Student: How does a binder grip a surface where arginines, lysine and acidic residues crowd around a few hydrophobic side chains? That is the problem on this archaeal Lrp/AsnC family transcriptional regulator.

The target is: MDERDWKIIELLNRNARISNIEIAKNLGISEGTVRHRIQKMLNDGVIRNFTVSLGSGALTSIILVKVRTEDSSKVLLELRRRFDEIYELSGSYDFSVRIIAQKLDQVNKAADAIRSISGVKETDTLIRLV

The starting nanobody is: QVQLVESGGGLVQAGGSLRLSCAASGFTFSRRPMWWYRQAPGKEREWVAAISPSGRDTWYADSVKGRFTISRDNAKNTVYLQMNSLKPEDTAVYYCNVVVPINTYDHEEYWGQGTQVTVSA

Modelled complex:
């Protein structure tokens, strides 16, 4: 990761729909170089995905996950297999999974799937209010 | 659409080696962990190995540890299984596997057609 890669990330973080040409103009490099660097960051896992930031009216949930210590890497693999937005946490919970859904039963199904993973001790489903 | 195409299988004598490949398309390959499974005739499909999206972390079933190595090339959208010190018990159809989230709460599992590995005594 060099300074140009970080500048590309900053532009995409502000607007993931920014064109490679516009990034190239901003950084003073070729569009081909921007495209190649973005593809490399995707291949290396530096960029995981492109997503949206939703306003306060959307049904958004964070499912906190506590696991047995010896199962942590196995549970993380199973979570990444099924979900995109997973964070490893410091504190009383080990992981979080972010869900965007249309209905609460979809969040409940996701929570049930997480609880069914061997090594998961408990979950706490937090629903965004605003 | 998601496609997984395995290759590299064949007939090999015990103690020999084979390298399987799985070419992937139709999803963001570098974002997905990848699995190898195998199925011997008349048996249930069993897990063999897994690899993280970056390729940094790998996991193996006890039956293949130390003999098999999983790797990936994210620039070529390909996952590999290097199989050394092959035994007749390794005879099976080998499948690569991926799970792809459809949305934030649901996902779909995909399998290749498989490649036959036959290990003769």
């Amino acid at each position: 990761m060099d300074e140009r890669d970080w500048k590309i990330i900053e532009l995409l973080n502000r607007n993931a729909r920014i064109s490679n040409i516009e990034i190239a103009k901003n950084l003073g490099i070729s569009e081909g170089t921007v495209r190649h660097r973005i593809q490399k960051m995707l291949n290396d896992g530096v960029i995981r995905n492109f997503t949206v930031s939703l306003g306060s009216g959307a049904l958004t949930s964070i499912i906190l996950v506590k696991v047995r210590t010896e199962d942590s890497s196995k549970v993380l693999l199973e979570l990444r297999r099924r979900f995109d937005e997973i964070y490893e946490l410091s504190g009383s919970y080990d992981f979080s999974v972010r869900i965007i859904a249309q209905k609460l039963d979809q969040v409940n199904k996701a929570a049930d799937a997480i609880r069914s993973i061997s090594g998961v001790k408990e979950t706490d489903t937090l629903i965004r209010l605003v | 659409q998601v496609q997984l195409v395995e290759s590299g299988g064949g007939l090999v004598q015990a103690g020999g080696s084979l390298r399987l490949s799985c070419a992937a398309s139709g999803f963001t390959f570098s974002r997905r962990p990848m699995w190898w499974y195998r199925q011997a005739p008349g048996k249930e499909r069993e897990w063999v190995a897994a690899i993280s999206p970056s390729g940094r972390d790998t996991w193996y079933a006890d039956s293949v540890k130390g003999r098999f190595t999983i790797s990936r090339d994210n620039a070529k959208n390909t996952v590999y299984l290097q199989m050394n010190s092959l035994k007749p018990e390794d005879t099976a159809v080998y499948y690569c596997n991926v799970v792809v989230p459809i949305n934030t709460y649901d996902h779909e599992e995909y399998w290749g057609q498989g490649t036959q590995v036959t290990v003769s005594a």

Tutor: It has to accommodate the charges while finding nonpolar surface to cover. All structures and binding effects here are computed, not measured. Numbering runs sequentially along each chain, without an antibody scheme. Each candidate carries replacements in the binder and is compared with the template, the best design so far.

Student: Do S54N and T104V hurt or help binding?

Tutor: They hurt, by prediction. In CDR2, S54 only grazes target D44. In CDR3, T104 lies against target I99 and I100 and hydrogen-bonds to the I100 backbone. Valine has threonine's shape without its hydroxyl, which might matter, but the candidate has no reliable pose to show it.

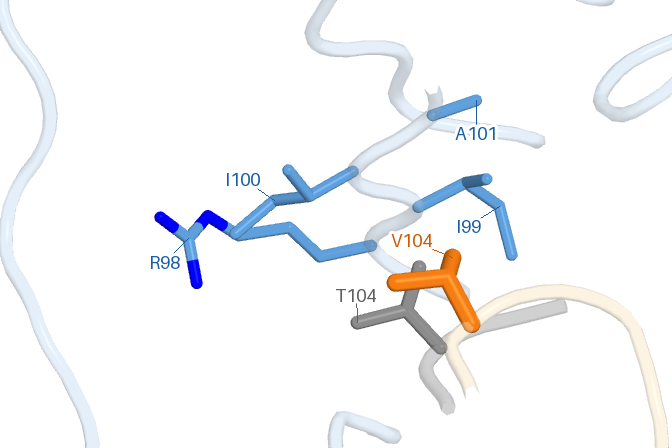
T104V, laid onto the earlier pose, near target I99 and I100, with the old side chain gray, the new orange and target residues blue. These views use one predicted model apiece and draw its polar contacts as dashes; the text follows the consensus of the predictions, so the two can differ.

Student: Is binding impaired by R31V with R32E?

Tutor: Yes, predicted binding is impaired. Both CDR1 arginines form salt bridges with target D84, and they hydrogen-bond to the target backbone at R48 and R80, respectively. Removing one charge and reversing the other plausibly disfavors D84, though the new placement is uncertain.

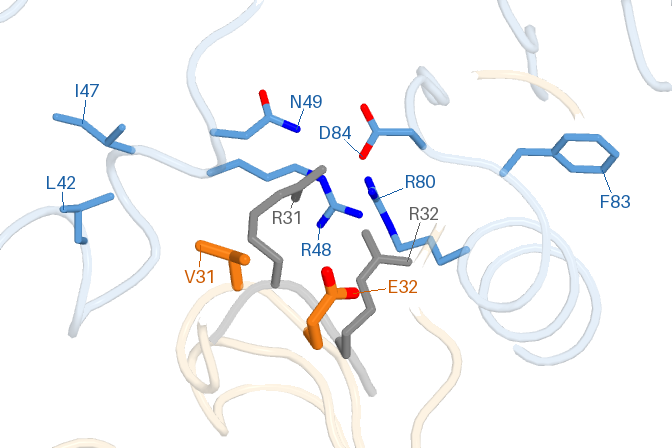
R31V and R32E with target R48, R80 and D84.

Student: Is P33L with H107F a stronger binder, a weaker one, or no change?

Tutor: A stronger binder, as modelled, and the new template. In CDR1, P33 touches target L77 and R80, whereas leucine rests on R80 and R81. In CDR3, phenylalanine keeps histidine's contact with target R82 and adds F83 and A113. The pose shifts, costing binder R31 and R32 those backbone bonds. Better nonpolar packing may outweigh that loss, but neither replacement can be credited alone.

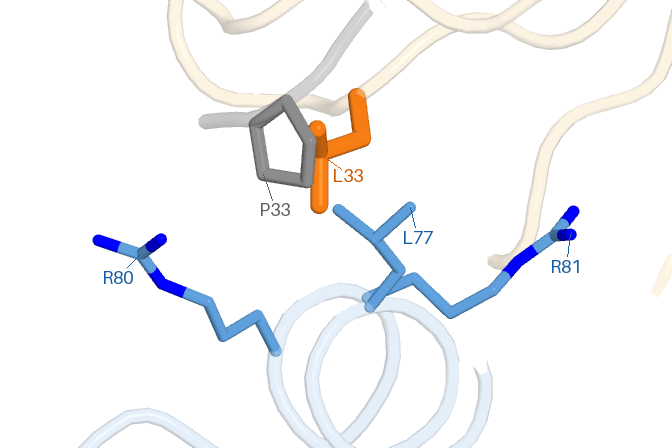
P33L with target L77, R80 and R81.

Student: Do P53K and N103R help or hurt?

Tutor: They help greatly in the prediction, and this becomes the template. Neither original residue holds a steady contact. K53 in CDR2 now makes a salt bridge with target D84, an attractive explanation, while R103 in CDR3 sits near the like charge of target K109. The loop also resettles: binder Y105 gains target F83 and I99 and loses its hydrogen bond to Q106, and it now bonds to the I100 backbone in place of binder T104.

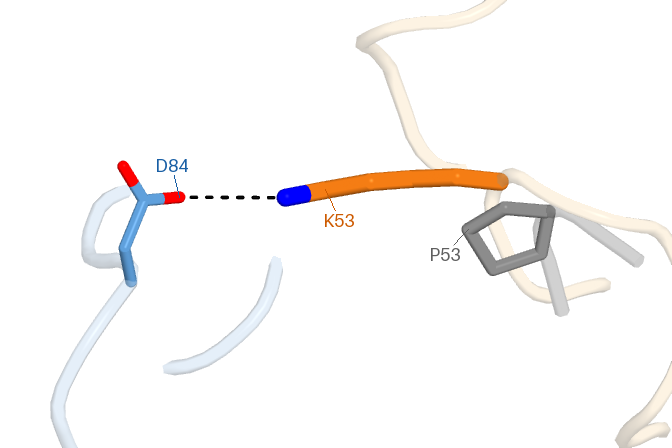
P53K with target D84.

Student: Does binding suffer with V98K and Y105I?

Tutor: Yes, severely, the predictions say. V98 in CDR3 only brushes target R81, but Y105 nestles among target F83, I99, I100, Q106, K109 and A110. Isoleucine may fill that space poorly, and lysine brings positive charge toward R81. With no dependable pose, both remain inferences.

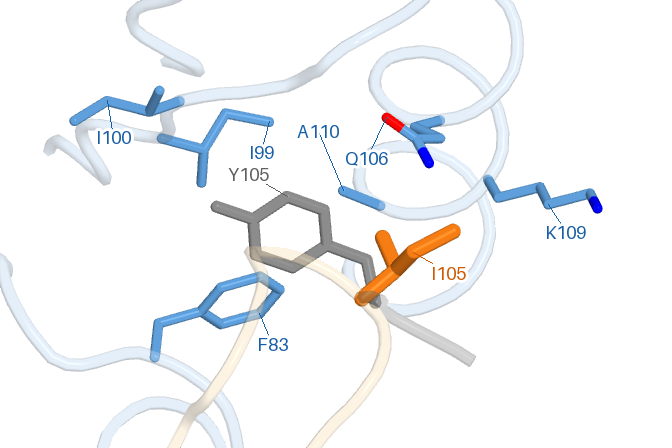
Y105I with target F83, I99, I100, Q106, K109 and A110.

Student: How would you class L33Y with R56W: stronger, weaker or unchanged?

Tutor: Essentially unchanged in the model, so the template stays. Tyrosine covers target R80 and R81 as leucine does, and in CDR2 tryptophan replaces arginine against target D44. Binder R32 gains a hydrogen bond to the target's R81 backbone, without evident benefit. Both positions seem to have room for a ring.

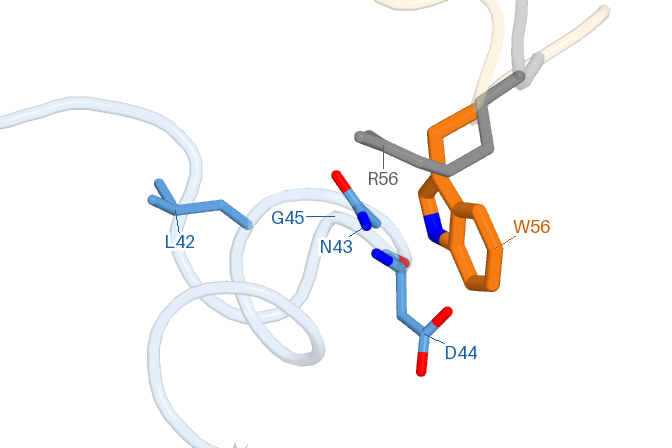
R56W with target N43 and D44.

Student: Do L33F and N97D hurt or help?

Tutor: Neither, by prediction, and they are not kept. Phenylalanine also lies on target R80 and R81. At the start of CDR3, aspartate turns N97's hydrogen bond with target R81 into a salt bridge. The cost of stripping water from a charged group may offset the added attraction.

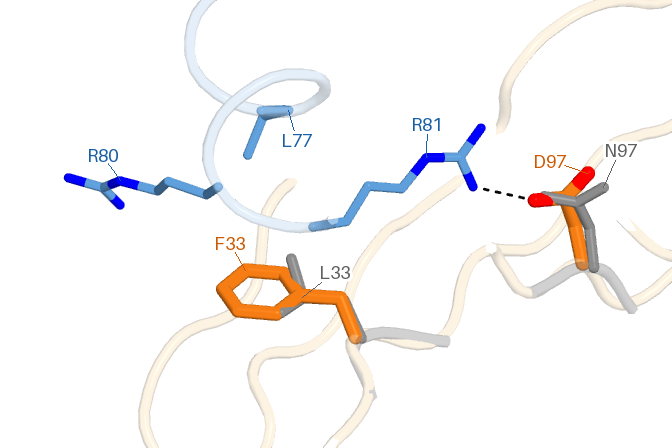
L33F and N97D with target L77, R80 and R81.

Student: Is binding impaired by T104A with Y105F?

Tutor: No, predicted binding is preserved, though the template stands. Alanine still touches target Q106. Phenylalanine loses the packing and backbone hydrogen bond with target I100 but keeps tyrosine's other neighbors. That suggests the ring matters more than the hydroxyl.

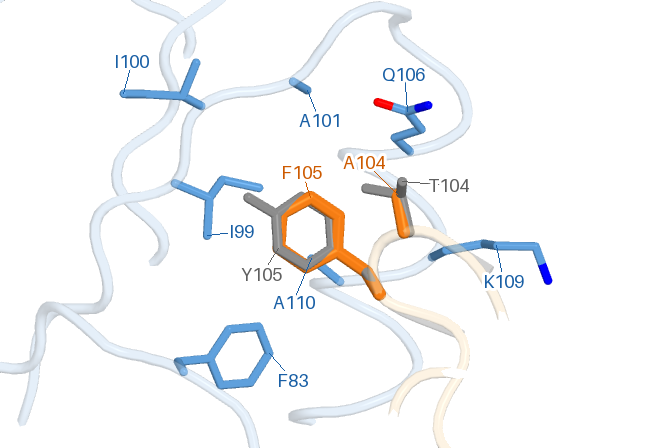
Y105F and T104A with target F83, I99, I100 and Q106.

Student: Where do Y105W and F107H fall: stronger, weaker or no change?

Tutor: A much weaker binder, as computed. Tryptophan gives up target F83, I100 and A110 and reaches A101. Histidine retains only target R82, leaving F83 and A113. Binder K53 also loses its salt bridge to target D84, although binder R32 forms one. Uncovering the hydrophobic patch around F83 is a plausible cause.

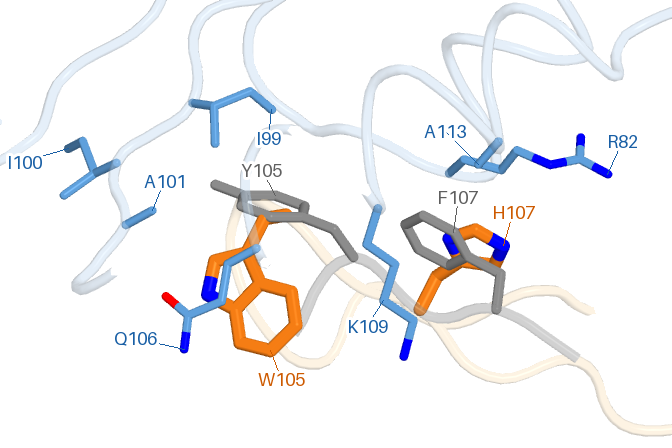
Y105W and F107H with target R82, I99, A101 and A113.

Student: Do T104L and Y105L help or hurt?

Tutor: They are predicted to hurt. L104 trades target Q106 for A101 and Q102. L105 still reaches target F83 and I99 but loses I100, K109 and A110, and binder F107 slips off target A113. Hydrophobic character alone seems insufficient here, perhaps because leucine lacks a ring's flat breadth.

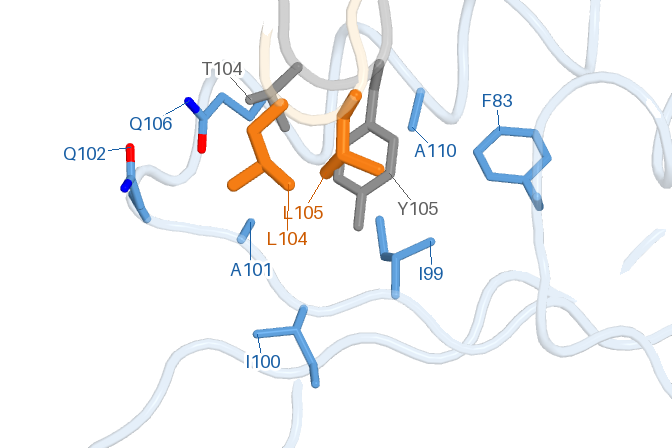
Y105L and T104L with target F83, I99, A101 and Q102.

Student: Do V99Q and D106Y, both in CDR3, impair binding?

Tutor: Yes, modelled binding is impaired. Valine packs against target R81 and R82; glutamine keeps R81 and hydrogen-bonds to R82. Tyrosine still touches target K109 but cannot make aspartate's salt bridge with it. Binder F107 also loses target F83 and A113. The new hydrogen bond apparently does not repay these losses.

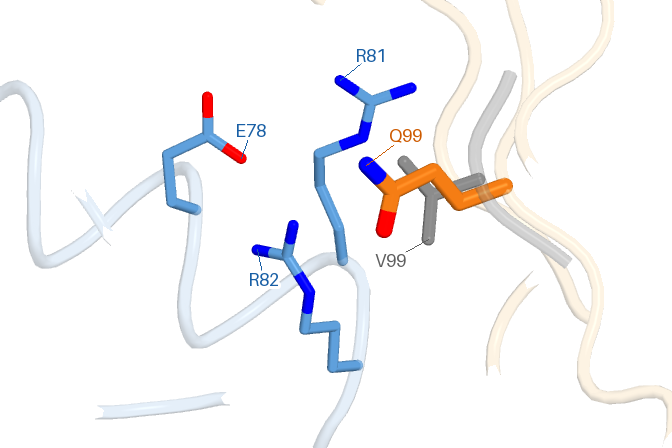
V99Q with target E78, R81 and R82.

Student: Stronger, weaker or no change for I102P with Y105W?

Tutor: Far weaker, by prediction. Position 102 in CDR3 has no lasting target contact either way. Tryptophan keeps most of tyrosine's neighbors but loses target I100 and its hydrogen bond, while binder V99 leaves target R82 and binder T104 leaves Q106. These contacts hardly explain so large a drop; proline or the bulkier ring may strain the loop.

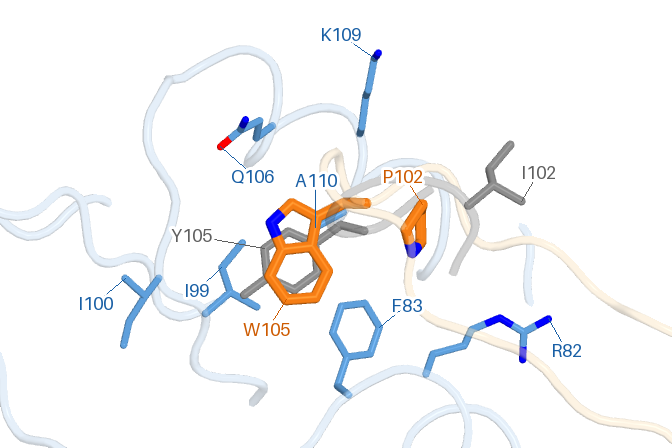
Y105W and I102P with target F83, I99, I100 and Q106.

Student: Do V98E and F107G hurt or help?

Tutor: They hurt badly in the model, and no trustworthy pose emerges. Glycine removes the ring covering target R82, F83 and A113 and may loosen the loop. Glutamate might seem suited to nearby target R81, but both charged replacements of V98 occur in much weaker candidates, so the valine may support the binder's own structure.

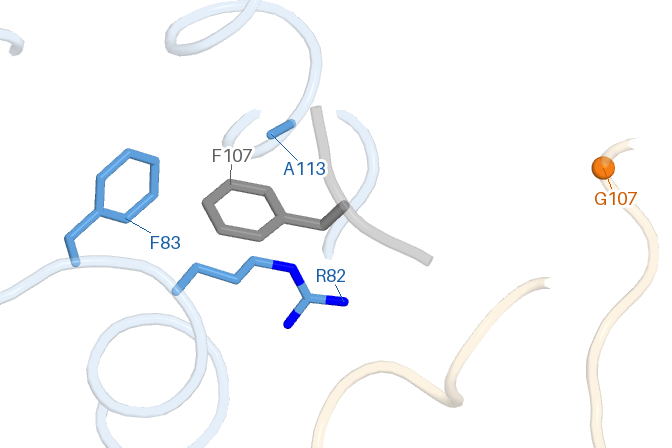
F107G, laid onto the earlier pose, with target R82, F83 and A113.

Student: Is binding impaired by N97L and T104R?

Tutor: Yes, heavily, according to the prediction. Leucine cannot make N97's side-chain hydrogen bond to target R81. Arginine puts a long, positive side chain where T104 meets target Q106, near an already basic surface. The pose is too uncertain to apportion blame.

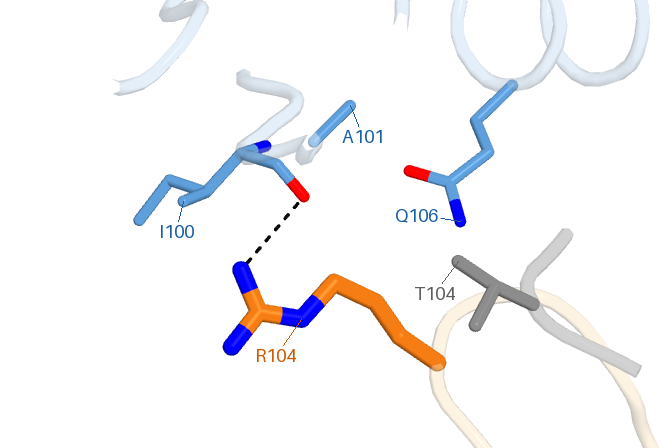
T104R with target I100, A101 and Q106.

Student: And R32S with Y105W: stronger, weaker or no change?

Tutor: A much weaker binder, as modelled. In the template, R32 only skims target R81, and serine makes no steady contact. Tryptophan moves to target A101 and Q102, keeping just Q106 of tyrosine's partners. Binder L33, V99 and T104 lose packing too. Every candidate with Y105W drops sharply, which suggests the larger ring fits poorly, although it never appears alone.

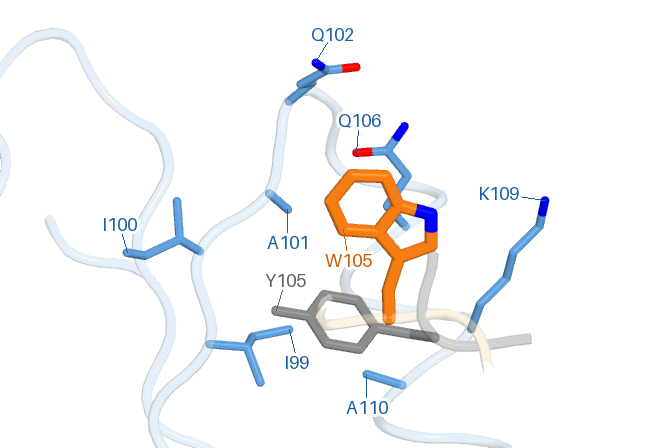
Y105W with target I99, A101, Q102 and Q106.

Student: Which design comes out best overall?

Tutor: The one carrying P33L, P53K, N103R and H107F. It is predicted to bind far better than the start, with moderate confidence in its interface.

Its sequence is: QVQLVESGGGLVQAGGSLRLSCAASGFTFSRRLMWWYRQAPGKEREWVAAISKSGRDTWYADSVKGRFTISRDNAKNTVYLQMNSLKPEDTAVYYCNVVVPIRTYDFEEYWGQGTQVTVSA

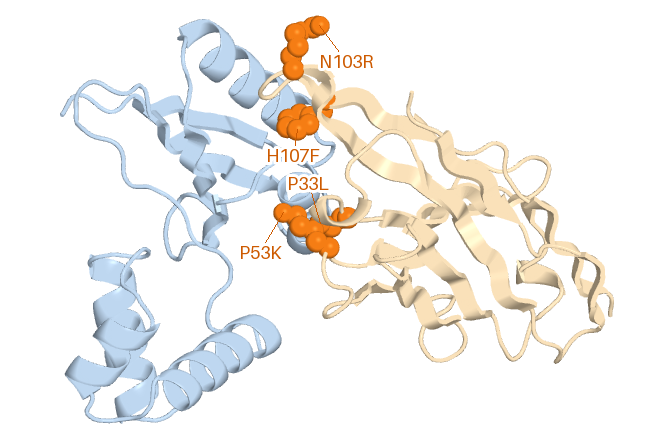
The whole final complex, with the target pale blue, the binder pale orange and side chains that differ from the start as orange spheres.

Student: So what does this target want from a binder?

Tutor: The predictions favor six-membered aromatic rings around target F83: tyrosine or phenylalanine at binder position 105, reaching target I99 and A110, and phenylalanine at 107, reaching target R82 and A113. They also favor nonpolar packing along the target's arginines, with leucine or an aromatic at binder 33 and valine at 99, while binder W35, W47 and W59 cover target L77.

Around that packing, the favored design matches charges and polar groups: binder K53 with target D84, binder D106 with target K109, and asparagine or aspartate at binder 97 with target R81. Binder R103 accompanies the largest gain, but its own contribution is unclear.

The predictions disfavor tryptophan or aliphatic side chains at binder 105, histidine or glycine at 107, bulky residues at 104, charge at 98, and giving up the polar partners at 97 and 106. Since the replacements come in pairs, each of these preferences is an inference.